Side-chain edits in a minibinder against a bacterial OsmC family protein

The target was a bacterial OsmC family protein, possibly a single domain of it.

Target sequence: MQVAHTLKIEYRNARIKVDGRFFREGSILAGTARAVCDSVTTEVHLESDEPPVRVAELIRMAEASCYTIAAIRNAAPVSLVSTLNGAPLEVDAPAGA

Starting binder sequence: MFIIKIEDIDGNEEEYEADNFDELIDVIKGIRDGFRKDAMLLALKIAEERLEGIGGGKFPAIEIIGRHRKTPDGRELIEVRATIKNKN

The predicted pose of the binder on its target:
Amino acid sequence: MQVAHTLKIEYRNARIKVDGRFFREGSILAGTARAVCDSVTTEVHLESDEPPVRVAELIRMAEASCYTIAAIRNAAPVSLVSTLNGAPLEVDAPAGA
Amino acid sequence: MFIIKIEDIDGNEEEYEADNFDELIDVIKGIRDGFRKDAMLLALKIAEERLEGIGGGKFPAIEIIGRHRKTPDGRELIEVRATIKNKN
């Protein structure tokens, strides 16, 4: 999907920077091991002769259309189905699922 | 012109290069730190989606940096950065 084309906004020299901070914590032996996403930040740098309000709309709509950001920003239900040797196995969901 | 830089928890640095996006993914997957690989791929995916959402096009330059550290409270911190530039 290309928001600039749909909105007819011209821009040049786009640069995206994404910084992520993650932690690994807990203990496997204690049953508390987990991965944690602490933060994700993005920077969008554009050059354009378009009015700032139009460029802001471009950037906002492109962010709103990002599936991966949506998955991080909004908790969605996650289910687990497991089998062992072809039979159903009940496995508790990880904390924070 | 795709560059991958990593620093492990002991401060050892490595640098890799790739010629295209598919090779870039393969190089990252070949790095034997799975925690860093997952975080690096996530940052790259976000950057790709953001640029594609804005207007798409070629990715003439990509730089990915992964850094593994230990926090004072004993947790492992993985810092990643993905930068993608599009020229139009």
């Amino acid at each position: 999907m290309q928001v600039a084309h749909t909105l007819k906004i011209e821009y040049r020299n786009a640069r995206i920077k994404v910084d992520g901070r993650f932690f690994r914590e807990g203990s496997i032996l204690a049953g508390t091991a987990r991965a944690v996403c602490d933060s994700v930040t993005t920077e969008v740098h554009l050059e354009s002769d378009e009015p700032p309000v139009r460029v802001a709309e471009l950037i906002r709509m492109a962010e709103a259309s990002c599936y991966t950001i949506a998955a991080i920003r909004n908790a969605a239900p996650v289910s687990l189905v497991s089998t062992l040797n072809g039979a159903p196995l009940e496995v508790d969901a990880p904390a924070g699922a | 012109m795709f560059i991958i830089k990593i620093e492990d928890i002991d401060g050892n640095e490595e640098e890799y290069e790739a010629d295209n996006f598919d090779e870039l993914i393969d190089v990252i997957k070949g790095i034997r730190d799975g925690f860093r690989k997952d975080a690096m791929l996530l940052a790259l995916k976000i950057a790709e989606e953001r640029l594609e959402g804005i207007g798409g096009g070629k990715f003439p330059a990509i730089e990915i940096i992964g850094r593994h550290r230990k926090t004072p409270d004993g947790r492992e911190l993985i810092e990643v950065r993905a930068t993608i530039k599009n020229k139009n």

All structures and changes in binding reported here were predicted by computation, not measured.

Round 1 made Leu51→Ala, Gly55→Ala and Val80→Asp in the binder, and the model suggested that together they hindered recognition of the target. Leu51, on the second helix, had rested against target Ile16, which alanine scarcely reached, while loop residue Ala55 gained a hydrogen bond to the backbone of target Gln2. On the fourth strand, Asp80 kept valine's backbone pairing with target Gly20 but lost its packing there. Reduced nonpolar contact may explain the result, although no edit was tested alone. The starting design remained the current lead.

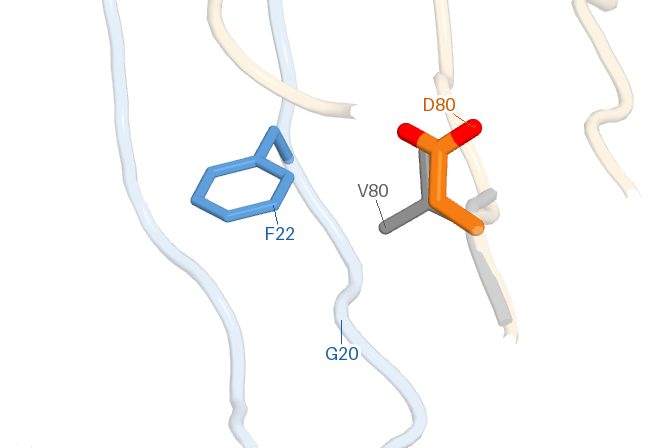
Binder Val80→Asp near target Gly20 and Phe22, with the old side chain in gray, the new one in orange and target residues in blue. In every panel, a dashed line is a polar contact in that particular model; only those that persist from model to model count as bonds in the text.

Round 2 set Ala47→Ser, Leu51→Asn and Leu77→Ala against the current lead, and the advantage in predicted binding went to the lead. On the helix, Ser47 only grazed target Ile16 and Val18, where alanine had fitted closely, and Asn51 placed a polar amide against Ile16. On the strand, Ala77 retained target Phe23 but no longer reached Arg21. Binder Ile54 also lost its backbone hydrogen bonds to target Val3 and Ala4. Smaller or more polar side chains probably suited these nonpolar contacts less well, and the edits were dropped.

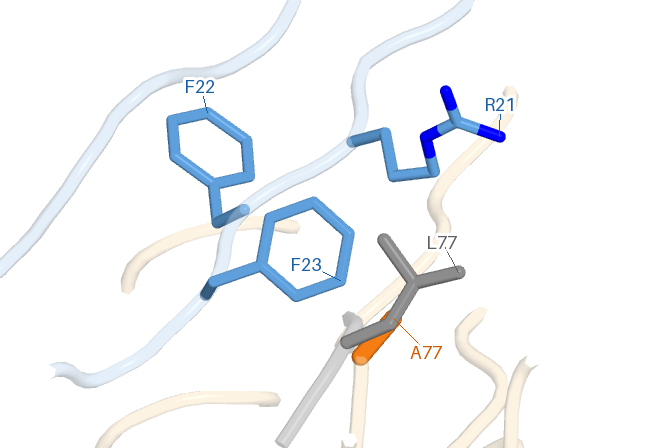
Binder Leu77→Ala with target Arg21, Phe22 and Phe23.

Round 3 indicated that if Asp33→Glu, Ala43→Ser and Val80→Met were made, binding would probably be compromised. Binder loop position 33 had no stable target contact with either acid, and helical Ser43, like alanine, only brushed the target strand around Val18. Met80 preserved the backbone pairing with target Gly20 but lost the close fit valine had there. That loss may have contributed, but the contacts offered no firm explanation. None of the edits was kept.

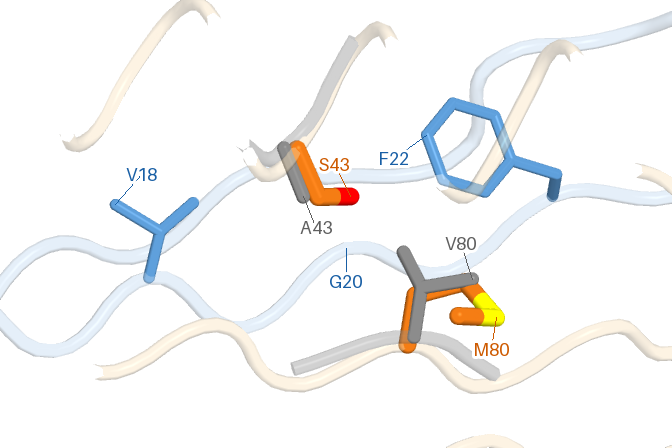
Binder Val80→Met and Ala43→Ser with target Val18, Gly20 and Phe22.

In round 4, the combination of Phe35→Tyr, Glu49→Pro and Ile54→Leu was predicted to hurt binding. Binder Glu49 had lain against target Cys66 and hydrogen-bonded to Thr68, whereas proline, which also tends to disrupt helices, made no lasting contact. Leu54 stayed with target Tyr11 but gave up isoleucine's contacts with Leu58 and Ala62 and its backbone bonds to Val3 and Ala4. In the binder loop, Tyr35 kept target Arg24 and added Ala35. The losses along the helix seemed the likelier cause, and the lead was unchanged.

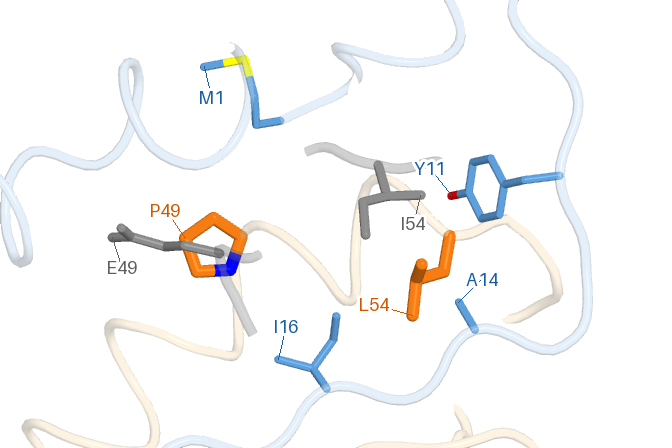
Binder Ile54→Leu and Glu49→Pro, with the old binder laid onto the new pose, near target Met1, Tyr11, Ala14 and Ile16.

For round 5, the model suggested that Gly53→Asn enhanced recognition of the target. Glycine, near the end of the binder's second helix, had offered only a backbone hydrogen bond to target Val3. Asparagine retained it, settled against Ala62 and Ser65 of a target helix, and hydrogen-bonded to the backbone of both. A short amide appeared well suited to reaching these backbone groups. The variant became the current lead.

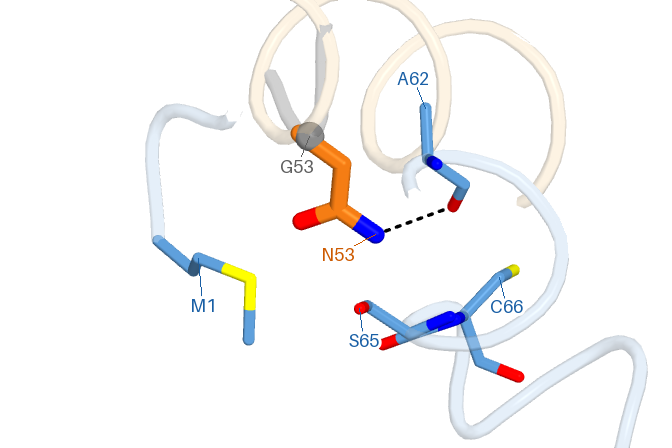
Binder Gly53→Asn with target Met1, Ala62, Ser65 and Cys66.

Round 6 compared Ala47→Met, Asn53→Gln and Val80→Tyr with the current lead, and the lead held a large advantage in predicted binding. Binder Gln53 still touched target Ala62 and Ser65 but no longer hydrogen-bonded to them, suggesting that the extra methylene misplaced the amide. Met47 contacted target Val18 instead of Ile16. Tyr80 reached target Phe22, while binder Ile78 lost its packing against that ring. The two bulkier residues may also have crowded the interface, so the penalty could not be assigned to glutamine alone. All three edits were discarded.

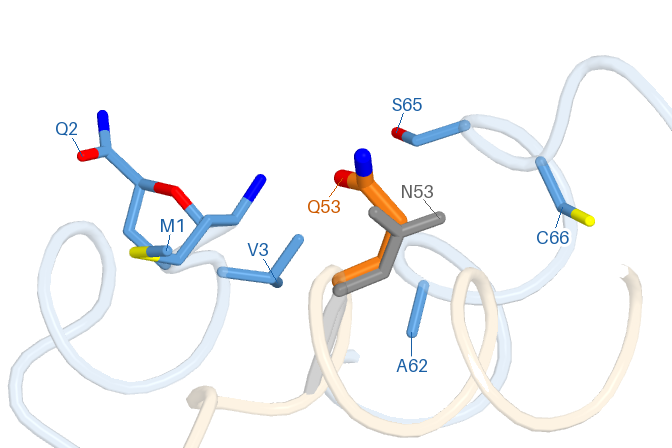
Binder Asn53→Gln with target Met1, Gln2, Val3, Ala62, Ser65 and Cys66.

Round 7 indicated that making Gly56→Asp would probably compromise binding. This binder loop position was peripheral, with glycine skimming target Gln2 and Tyr11 and aspartate skimming only Tyr11. Nearby, binder Ile54 lost contact with target Ala62. The direct contacts explained little, though the loop may need the backbone freedom of glycine. Gly56 was retained.

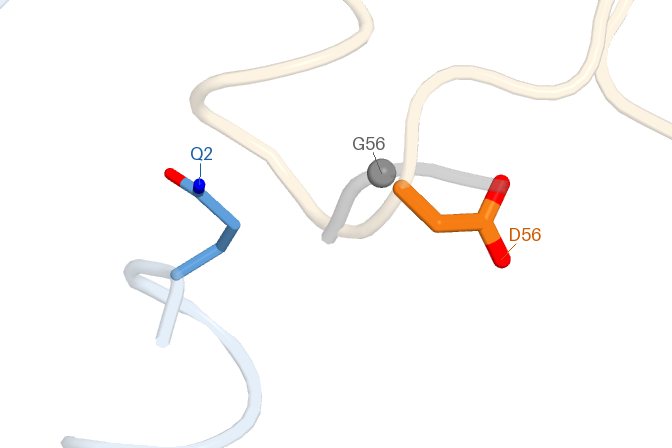
Binder Gly56→Asp with target Gln2.

In round 8, Glu76→Tyr, Leu77→Glu and Ala82→Val were together predicted to hurt binding. All three lay on the binder's fourth strand. Tyr76 still lay against target Arg24 but could not replace glutamate's salt bridge. Glu77 formed a salt bridge with target Arg21, but binder Glu79 lost its own to that residue, and Val82 simply maintained the backbone pairing with target Val18. The net loss of charge pairing was a plausible cause, and the edits were not kept.

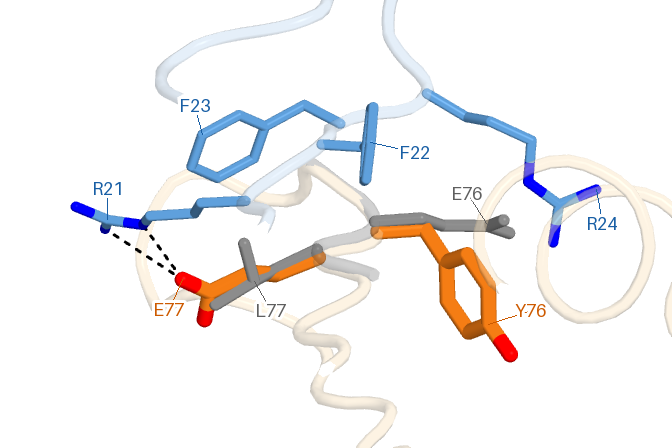
Binder Leu77→Glu and Glu76→Tyr with target Arg21, Phe22, Phe23 and Arg24.

For round 9, the model suggested that Glu52→Asp did not appreciably affect recognition of the target. Both acids, on the binder's second helix, made only glancing contact with target Met1 and Gln2, so shortening the side chain removed little. The current lead stood.

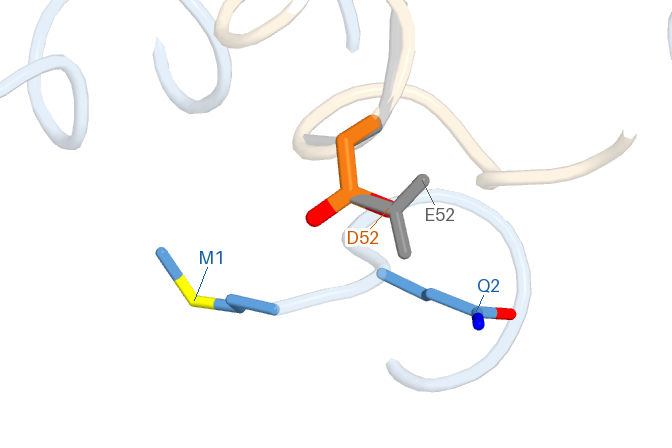
Binder Glu52→Asp with target Met1 and Gln2.

Round 10 set Glu52→His against the current lead, and predicted binding was essentially tied. Histidine remained just as loosely associated with target Met1 and Gln2, which implied that the negative charge at this binder position contributed little. The edit was not adopted.

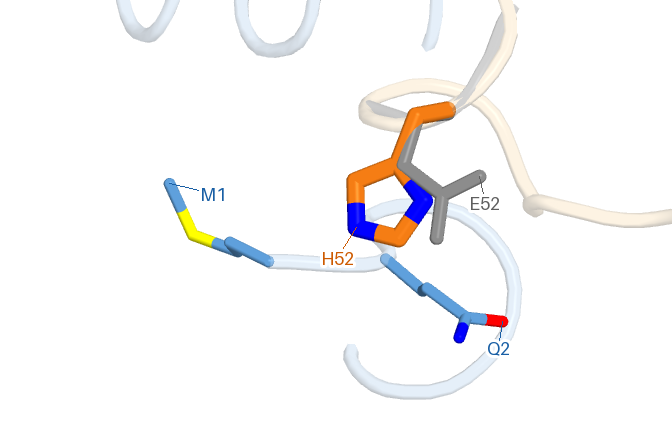
Binder Glu52→His with target Met1 and Gln2.

Round 11 indicated that if Glu52→Leu were made, binding would probably be left about the same. Leucine likewise only brushed target Met1 and Gln2. With acidic, aromatic and aliphatic side chains behaving alike, binder position 52 appeared too marginal for its chemistry to matter. Glutamate stayed.

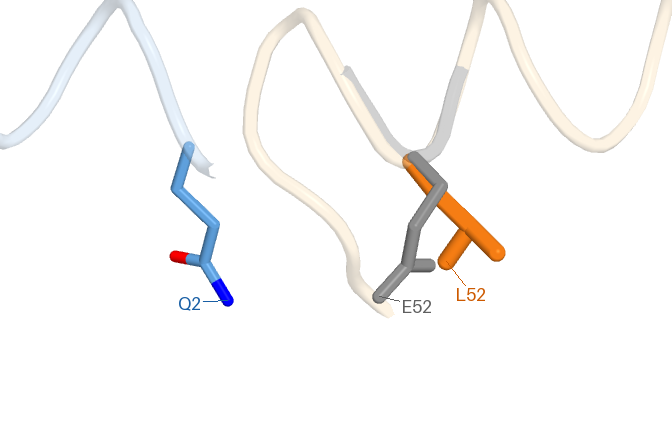
Binder Glu52→Leu with target Gln2.

In round 12, the Arg81→Val change was predicted to be roughly neutral for binding. On the binder's fourth strand, arginine had formed a salt bridge with target Asp19 while lying close to the like charge of target Lys17. Valine still touched both residues but removed the attraction and the repulsion together, and the two may have cancelled. The lead was unchanged.

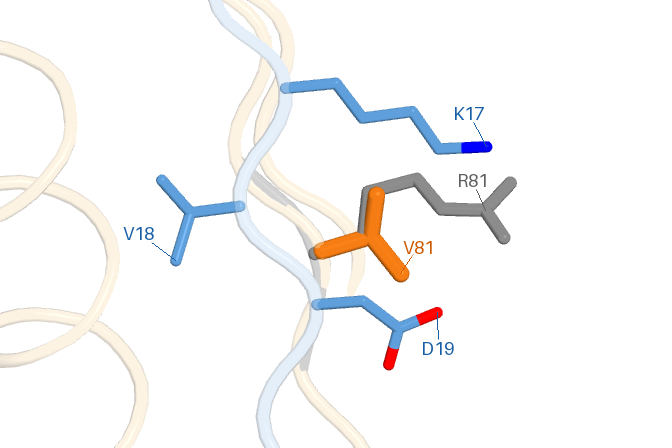
Binder Arg81→Val with target Lys17, Val18 and Asp19.

For round 13, the model suggested that Arg50→His, Gly55→Tyr and Leu77→Tyr strongly hindered recognition of the target. Binder His50 kept arginine's contacts with target Ile16, Thr42 and Glu63 and exchanged Ala62 for Cys66 and Ile69. Tyr55 came to lie against target Tyr11. Tyr77 contacted target Arg21 and Phe23 as leucine had, but nearby binder Arg75 lost its salt bridge to target Glu25. The rigid rings may have been hard to accommodate, although the contacts did not clearly account for so large a penalty. The edits were dropped.

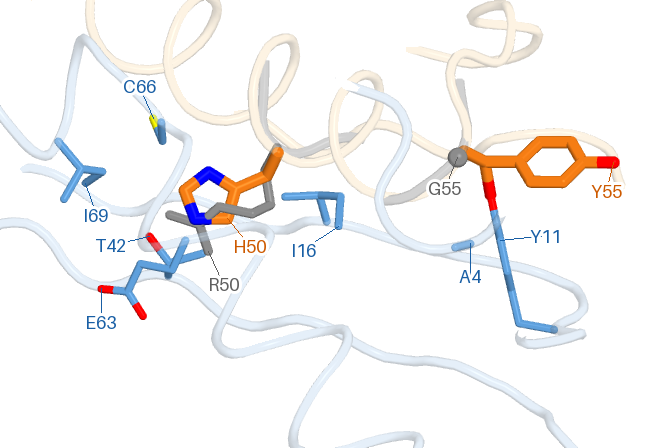
Binder Arg50→His and Gly55→Tyr with target Ala4, Tyr11, Ile16, Thr42, Glu63, Cys66 and Ile69.

Round 14 compared Glu79→Arg with the current lead, and neither had an advantage in predicted binding. Glutamate on the binder strand had formed a salt bridge with target Arg21. Arginine paired with target Asp19 instead, while sitting near the like charge of Arg21. Because the target strand offered both charges here, one pairing could apparently substitute for the other. Glu79 was retained.

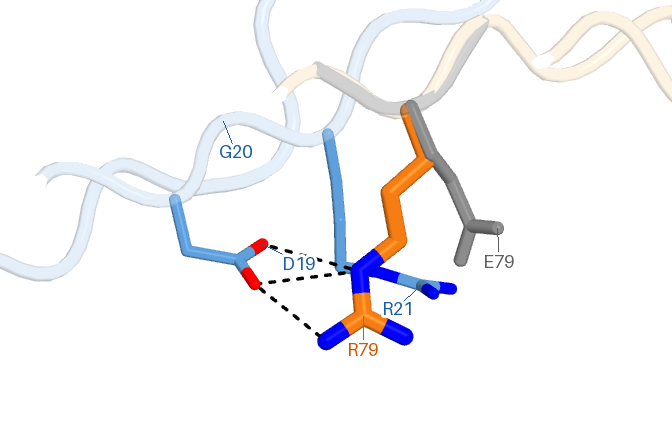
Binder Glu79→Arg with target Asp19, Gly20 and Arg21.

Round 15 indicated that making Arg81→Met would probably leave binding essentially untouched. Like valine, methionine lay across target Lys17 and Asp19 with neither the salt bridge nor the repulsion. This supported the inference that the charge of binder Arg81 gave little net benefit. The current lead stood.

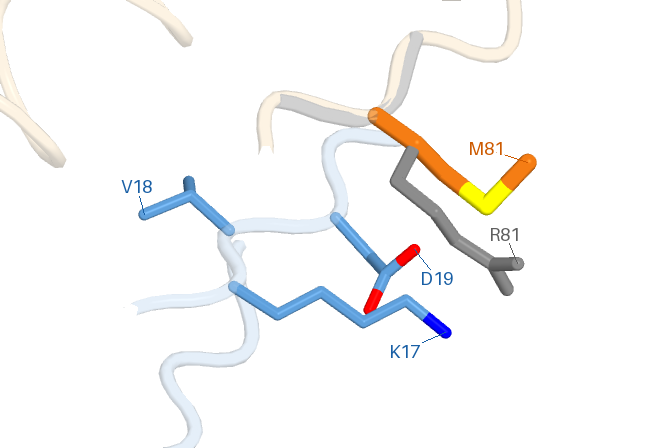
Binder Arg81→Met with target Lys17, Val18 and Asp19.

In round 16, the Glu49→Tyr change was predicted to hurt binding severely. In the lead, this helical glutamate touched target Cys66 and hydrogen-bonded to the backbone of Tyr67 and Thr68 and to the Thr68 side chain. Tyrosine rested against Thr68 but made none of those bonds, and binder Asn53 lost its packing with target Ser65. A carboxylate is well suited to accepting hydrogen bonds from backbone amides at the start of a helical segment, and the loss of such an anchor would fit both this result and the proline variant of round 4. The edit was discarded.

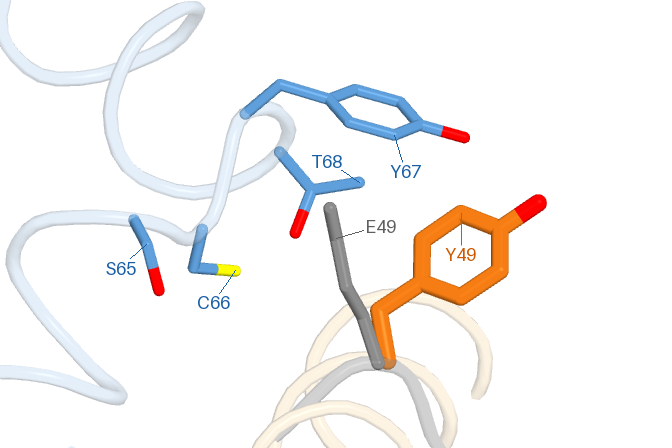
Binder Glu49→Tyr with target Ser65, Cys66, Tyr67 and Thr68.

For round 17, the model suggested that Ala43→Thr had little effect on recognition of the target. Threonine on the binder helix made firm contact with target Val18, which alanine had only grazed, but binder Val80 lost its packing against target Gly20. Gains and losses may have balanced, and the edit was not adopted.

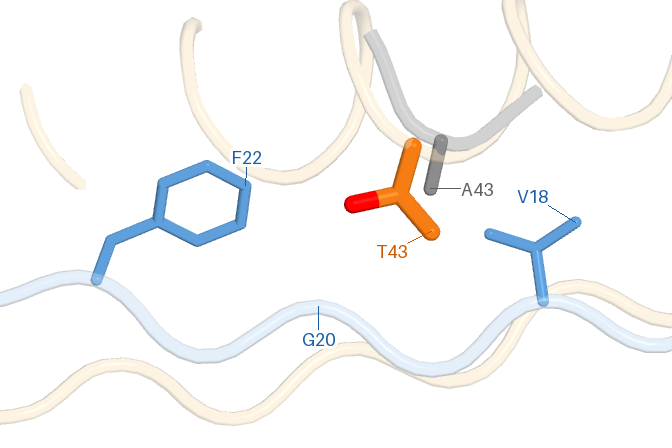
Binder Ala43→Thr with target Val18, Gly20 and Phe22.

Round 18 set Ala39→Asn, Lys45→Arg and Arg50→Leu against the current lead, and the advantage in predicted binding went to the variant. All three lay on the binder's second helix. Asn39 kept alanine's contact with target Phe22, and Arg45, like lysine, only skimmed target Thr68. Leu50 retained target Ile16, Thr42 and Glu63 and traded Ala62 for Ile69, while binder Ile54 gained target Leu46 and lost Ala62. An aliphatic side chain between the two target isoleucines may fit better than charged arginine or polar histidine, but no variant isolated that edit. All three were carried forward.

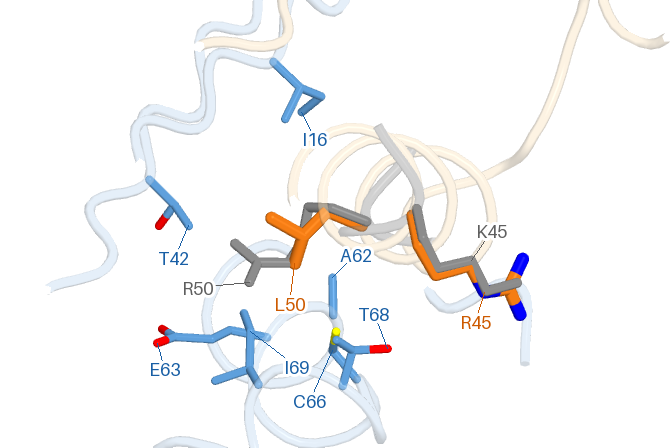
Binder Arg50→Leu and Lys45→Arg with target Ile16, Thr42, Ala62, Glu63, Cys66, Thr68 and Ile69.

This variant was the best design overall. It carried Ala39→Asn, Lys45→Arg, Arg50→Leu and Gly53→Asn, had a confidently modelled interface and was predicted to bind better than the starting design.

Final binder sequence: MFIIKIEDIDGNEEEYEADNFDELIDVIKGIRDGFRKDNMLLALRIAEELLENIGGGKFPAIEIIGRHRKTPDGRELIEVRATIKNKN

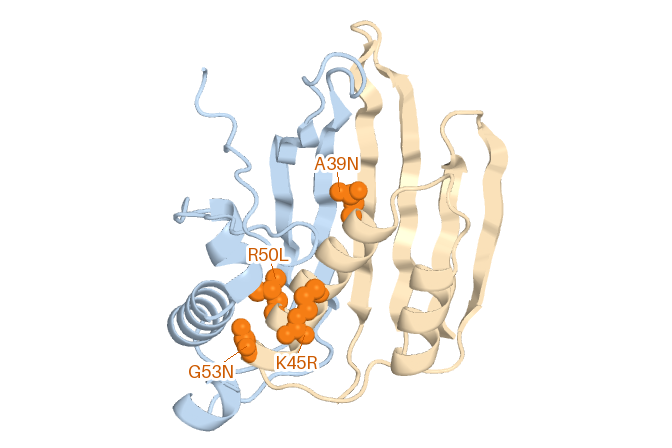
The final complex, with the target in pale blue, the binder in pale orange and side chains that differ from the start as orange spheres.

Taken together, the predictions favored a binder that paired a strand with the target segment from Ala14 to Arg24 and laid a helix alongside it. On the binder helix, the clearest preferences were for Glu49, hydrogen-bonded at target Thr68, and Asn53, bonded to the backbone of target Ala62 and Ser65. Around them, nonpolar Ile46, Ala47, Leu50, Leu51 and Ile54 covered target Tyr11, Ile16, Val18, Leu58 and Ile69. On the binder strand, the favored design kept compact Val80 over target Gly20, Leu77 against Phe23, and Arg75 and Glu76 paired with target Glu25 and Arg24. Support for these nonpolar residues and charge pairs came only from combined edits or modelled contacts. Binder positions 43, 52, 79 and 81 tolerated the single edits tried, without gain. The predictions argued against replacing Glu49 with a residue unable to make its hydrogen bonds, against aspartate at Gly56 and, less certainly, against lengthening Asn53, adding polarity at positions 47 and 51, or placing bulky rings at positions 50, 55, 77 and 80.